# Varying a nanobody against the putative lipoprotein VirB7

The target is the type IV secretion system putative lipoprotein VirB7 from Ignavibacteriota, and the binder is a 115-residue nanobody. All structures and outcomes here are model predictions, and experiments might show something different.

Target sequence: MKRIILLLFALLLVTSCSKKEEKFEAFGAEAFAFDIGDGTAEVNATVRVKGFTQTEKDNIYKAAVAYEVDLVKPDSTIRKSVFKFIQKDEKNEPINDVALDTQFSLDSTYKAGTYTLIYRIADKNSDNTLETKVNFDLEW

Starting nanobody: QVQLQESGGGLVQPGGSLRLSCAASGSISSIRFLGWYRQPPGKQREWVATITSGGQINYADSVKGRFAISRDNAKNTVYLQMNDLKPEDTAVYYCNATWFGGLSWGQGTQVTVSS

Residues are numbered sequentially along each chain, without an antibody numbering scheme.

The starting design sits mostly against the target's strands. In CDR1, R32 forms a salt bridge with target D101, and F33 rests against target N44. In CDR2, T50 hydrogen-bonds to target Q103, while T52, G54 and Q56 bond to target D101. CDR3 covers an aromatic patch, target F32 and F34, using T98, F100 and L103. Framework residues Y37, Q44 and W105 extend the interface.

Each mutant is made from the current lead, initially this design, and compared with it. Replacements always refer to the nanobody.

1. Is F33Y+T52D+N96F predicted to enhance affinity, reduce it or leave it alone? Result: reduce it, sharply. The mutant has no reliable pose, so its contacts cannot be read. T52D puts a negative charge where threonine bonded to the acidic target D101, which could cause repulsion, but either of the other replacements may share the blame.

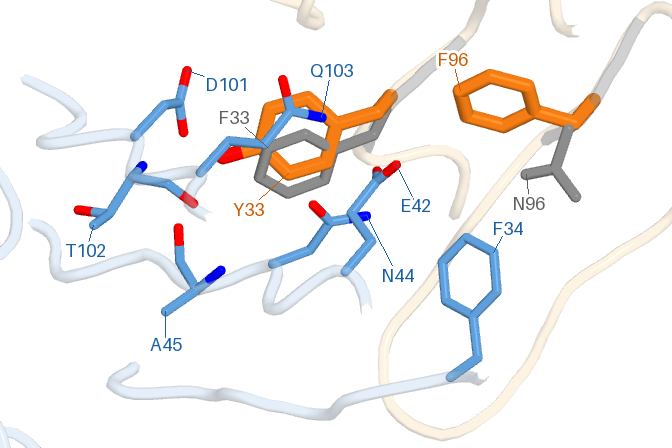
F33Y and N96F, laid onto the earlier pose near target F34, E42 and N44, with old side chains gray, new ones orange and target residues blue. Throughout, dashed lines are the polar contacts of just the one model drawn; a bond that most other predictions lack is treated as absent in the text.

2. Does the nanobody attach better after T52L+S53A+W99S? Result: no, it is predicted to attach far less well. Leucine gives up threonine's hydrogen bond to target D101 and lies against target F83 and D101, while A53 and S99 only graze the target. Binder R32 and Q56 also lose hydrogen bonds. No single replacement can be held responsible.

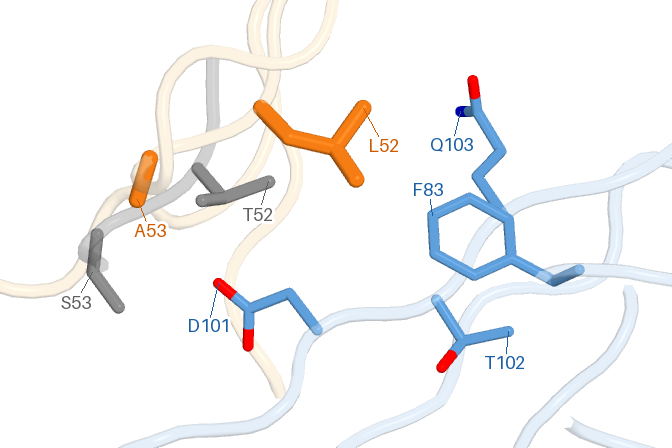
T52L and S53A beside target F83, D101 and Q103.

3. What does L103R do to the bound state? Result: the modelled complex is strongly destabilised. Arginine keeps leucine's contact with target F34 and adds a salt bridge to target E42. However, binder Y37 leaves target I36, and binder T98 loses its hydrogen bond to target N44. The new charge pair apparently does not make up for the rearrangement here.

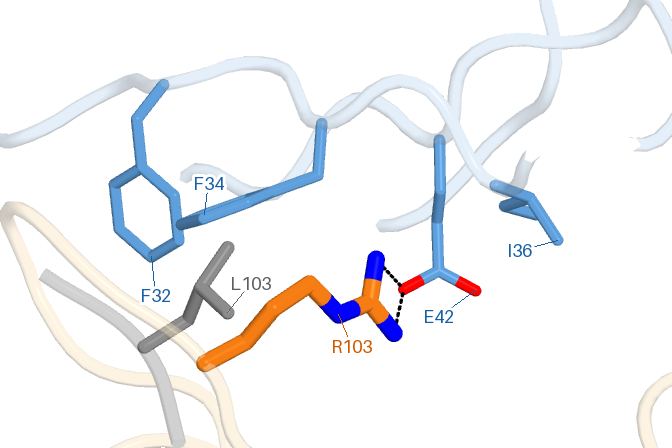
L103R with target F32, F34, I36 and E42.

4. Can Q56F out-bind the current lead? Result: yes, it is predicted to. Glutamine hydrogen-bonded to target Y67 and the backbone of target D101, whereas phenylalanine settles against target F83 and D101. An aromatic neighbour for F83 seems to be worth more than those polar bonds. Binder Q44 also gains a bond to the backbone of target G37, while binder R32 loses its bond to target T46. Q56F is carried forward.

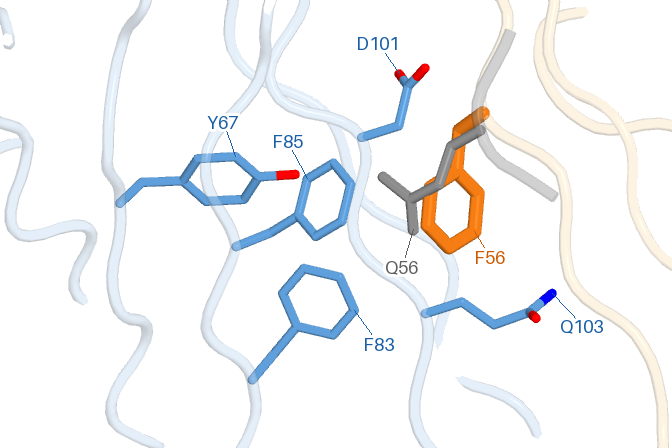
Q56F among target Y67, F83, F85 and D101.

5. With F56 in place, does L103R reduce affinity? Result: yes, predicted affinity falls. Leucine touched both F32 and F34 of the target, but arginine keeps only F34 and forms no salt bridge. Binder W105 also loses target F34, and binder T98 its bond to target N44. The mutant seems to surrender hydrophobic contact with nothing in return.

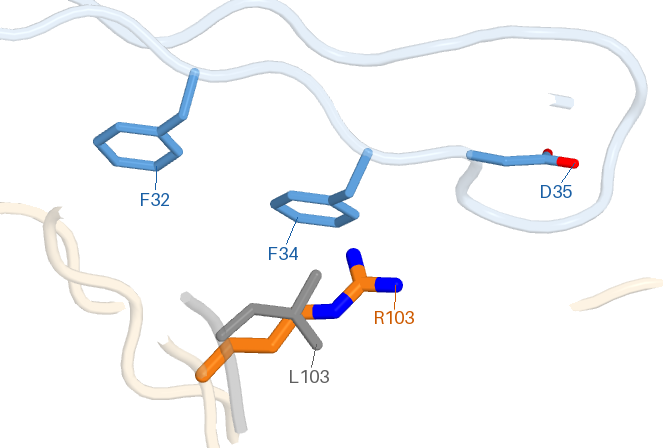
L103R near target F32, F34 and D35.

6. How should G102V be classified? Result: strongly affinity-reducing, by prediction. Glycine only brushed target F32, and valine makes no lasting contact. Binder L103 comes away from target F32, and binder W105 from target F34. A branched side chain may restrict the shape of CDR3 and so displace its neighbours.

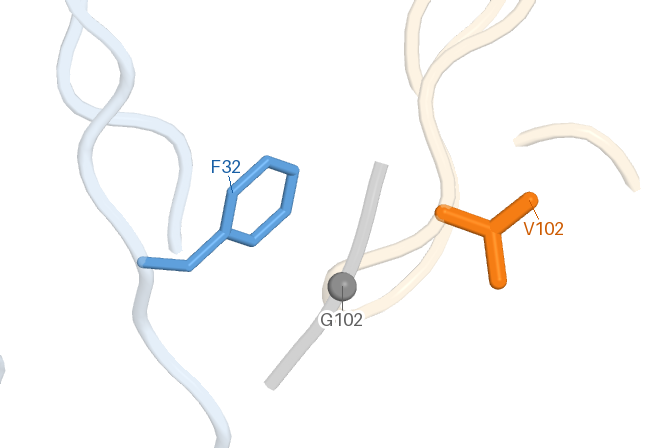
G102V near target F32.

7. Does T52L alone make the nanobody attach better? Result: no, the predicted attachment is weaker. Leucine still touches target D101 but cannot hydrogen-bond to it. Binder S53 takes up a bond to that aspartate, and binder G54 gains one to target Q87. These gains apparently fall short, as binder F56, L103 and W105 all lose contacts.

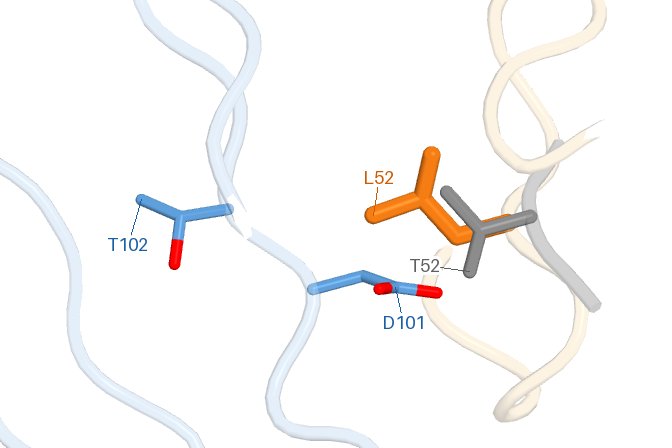
T52L by target D101 and T102, with the old binder laid onto the new pose.

8. How does T98H affect the bound state? Result: the computed complex is destabilised. Histidine keeps threonine's contacts with target F32 and F34 and its hydrogen bond to target N44, and it also presses against N44. The contacts do not explain the decline, though the larger ring may be an awkward fit.

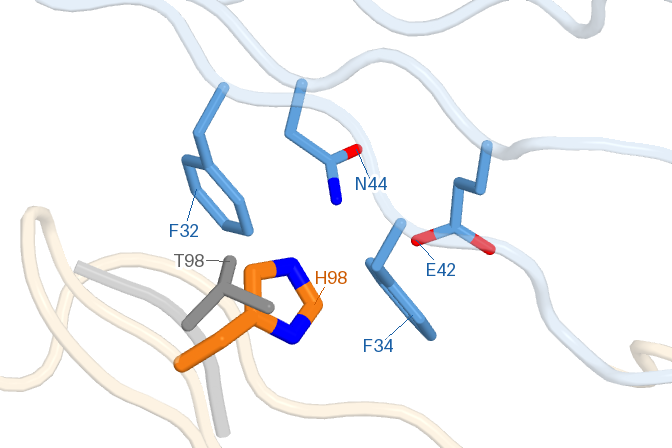
T98H with target F32, F34, E42 and N44.

9. Can F33V out-bind the current lead? Result: no, it is predicted to fall far short. Phenylalanine lay across target N44 and A45, and with valine the model finds no dependable pose. The broad ring probably fills space, or supports the neighbouring loops, in a way the smaller side chain cannot.

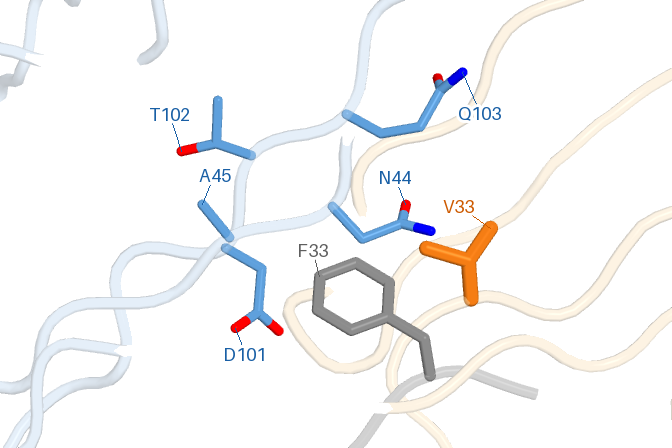
F33V near target N44, A45, D101 and Q103.

10. Does F56S lower affinity? Result: yes, predicted affinity drops steeply. Serine touches target F85 but gives up phenylalanine's contacts with target F83 and D101, and binder L103 loses target F32. With both glutamine and serine faring worse than phenylalanine, position 56 appears to suit a large nonpolar surface.

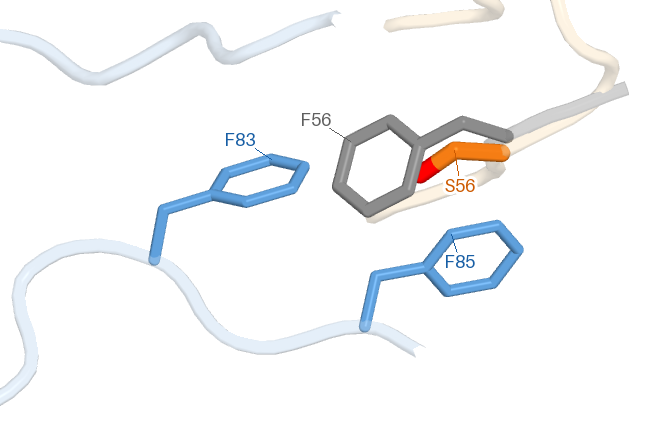
F56S by target F83 and F85, with the old binder laid onto the new pose.

11. Is G102S enhancing, reducing or neutral? Result: about neutral for predicted affinity. Like glycine, serine just skims target F32, although binder F56 loses contact with target D101. The loop seems to accept a small, unbranched side chain more readily than valine. The current lead stays unchanged.

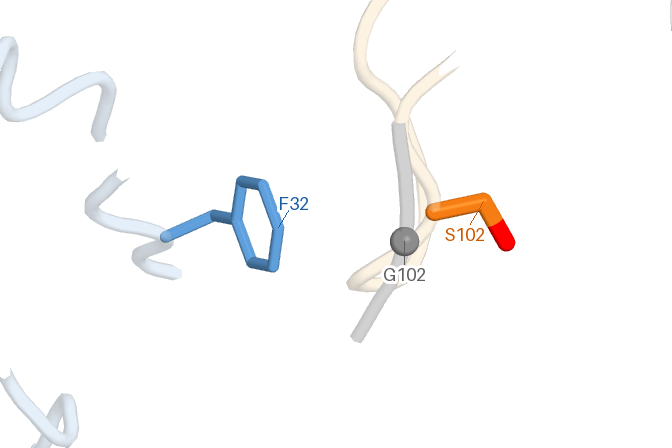
G102S near target F32.

12. Does the nanobody attach better with T52Y? Result: no, it is expected to attach much less well. Tyrosine lies against target D101 and Q103 but loses threonine's hydrogen bond. Over in CDR3, T98 loses its contact with target F34 and its bond to target N44. The bulky ring may disturb how the whole nanobody sits.

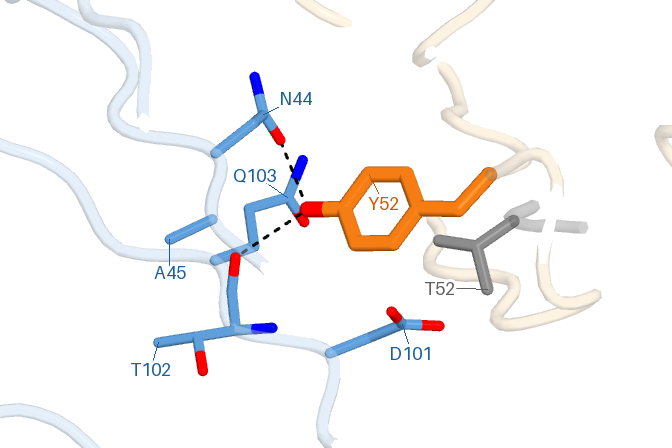
T52Y with target N44, D101, T102 and Q103.

13. What is the impact of T98M on the bound state? Result: the modelled complex is greatly destabilised. Methionine retains target F32 but loses threonine's contact with target F34 and its bond to target N44. Binder L103 also slips off target F32. Taken with the histidine result, this suggests that position 98 needs a compact side chain.

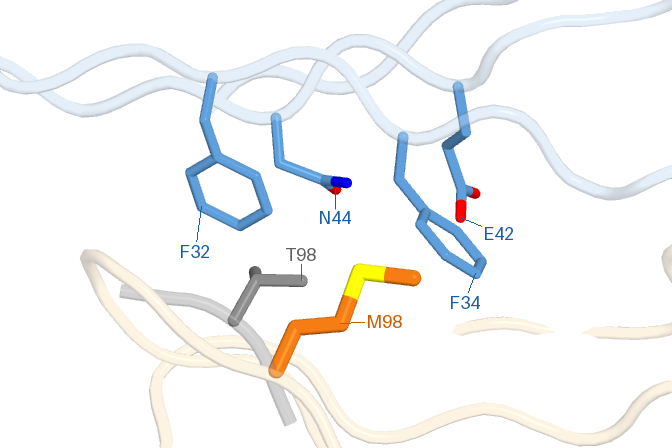
T98M with target F32, F34, E42 and N44.

14. Can T52L+S53A+G102S out-bind the current lead? Result: yes, according to the prediction. The pose shifts, and leucine trades threonine's hydrogen bond for contact with target F83 while staying against target D101. A53 lightly touches that aspartate, and S102 grazes target F34. Binder R32 and F33 gain contact with target D101, and binder G54 bonds to target Q87, though binder F56, F100 and L103 lose contacts. T52L alone was unfavourable and G102S neutral, while T52L+S53A fared badly alongside W99S in the starting design, so the benefit seems to depend on the combination and its setting. All three replacements are carried forward.

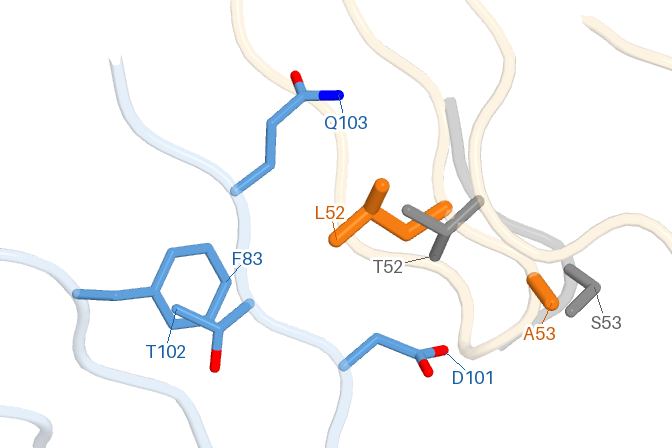
T52L and S53A by target F83, D101 and Q103, with the old binder laid onto the new pose.

15. Does R32K+L52F+G101E reduce affinity? Result: yes, predicted affinity is far lower. The pose moves, and lysine loses arginine's salt bridge to target D101 despite carrying the same charge. F52 touches target Q103 in place of F83, echoing tyrosine at this position. Binder E101 makes no stable contact, where glycine brushed the aromatic patch. The lost bridge is a plausible cause, but the replacements are not tested separately.

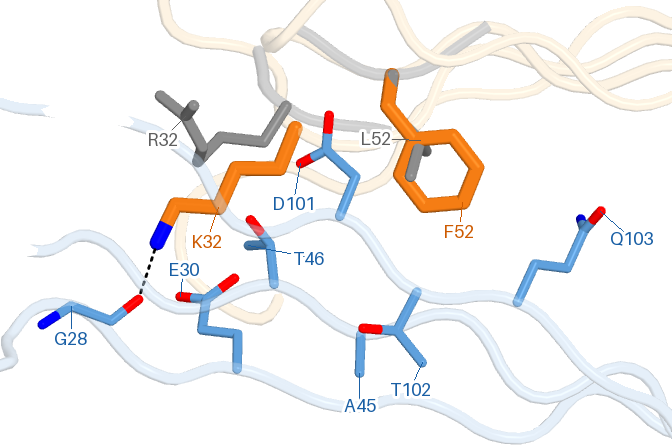
L52F and R32K near target E30, T46, D101 and Q103, with the old binder laid onto the new pose.

16. Where does A53K+G55P+N96T fall: enhancing, reducing or neutral? Result: predicted to be strongly affinity-reducing. No trustworthy pose emerges. In the current lead, A53 and G55 lightly touch target D101 and F85 respectively, and N96 hydrogen-bonds to target E42. Proline could distort the CDR2 turn and threonine could lose that bond, but the cause is unresolved.

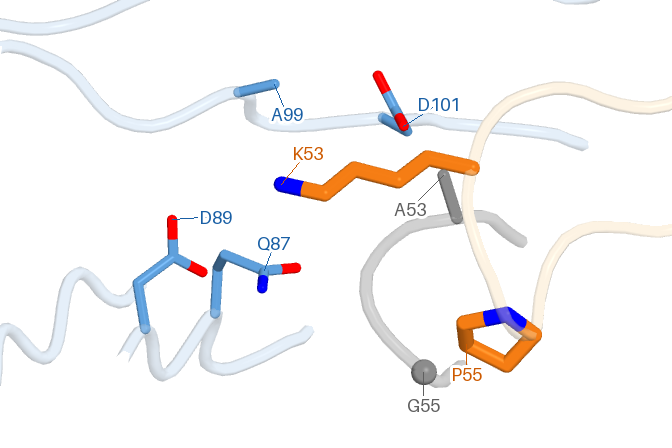
A53K and G55P near target Q87, D89, A99 and D101.

17. Does the current lead, now carrying L52, A53, F56 and S102, attach better after L103R? Result: yes, it is predicted to attach better. Arginine keeps the contact with target F34 and forms a salt bridge with target E42. Binder Q44 gains contact with target G37 and binder F100 regains target E30, although binder T98 loses its bond to target N44. Leucine had already left target F32 in this pose, so arginine may have less to give up. The same bridge appeared in mutant 3, so it cannot be the whole explanation. L103R is carried forward.

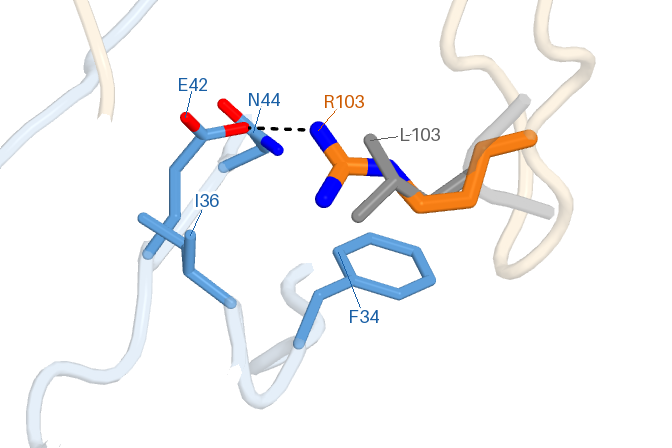
L103R with target F34, I36, E42 and N44.

The best design overall is mutant 17, which carries T52L+S53A+Q56F+G102S+L103R. It is predicted to bind far better than the starting nanobody, with a confidently modelled interface.

Final nanobody: QVQLQESGGGLVQPGGSLRLSCAASGSISSIRFLGWYRQPPGKQREWVATILAGGFINYADSVKGRFAISRDNAKNTVYLQMNDLKPEDTAVYYCNATWFGSRSWGQGTQVTVSS

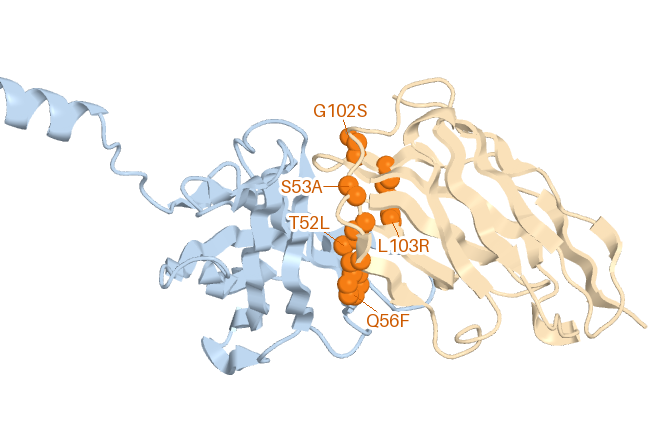
The final complex, with the target pale blue, the nanobody pale orange and the side chains that differ from the start as orange spheres.

So what does this target want? The predictions favour a binder that covers two aromatic patches and pairs with the acidic residues nearby. At target F83 and F85, they favour phenylalanine at binder position 56, with leucine at 52 when A53 and S102 accompany it. At target F34, they favour a compact threonine at binder 98, plus arginine at 103 reaching target E42, though that arginine helps only after the other replacements are in place.

They also favour keeping binder R32 paired with target D101 and the ring of binder F33 across target N44 and A45. Hydrogen bonds from binder Y37, T50 and G54 to target E42, Q103 and Q87 complete the interface, together with binder F100 against target E30 and binder Q44 against the target's G37 and D38.

The predictions argue against smaller side chains at binder 33 or 56, larger ones at 98, aromatic rings at 52, and valine at 102, where glycine or serine fits. They also caution against judging a replacement by one new contact, since the same side chain can help or hurt depending on the rest of the nanobody.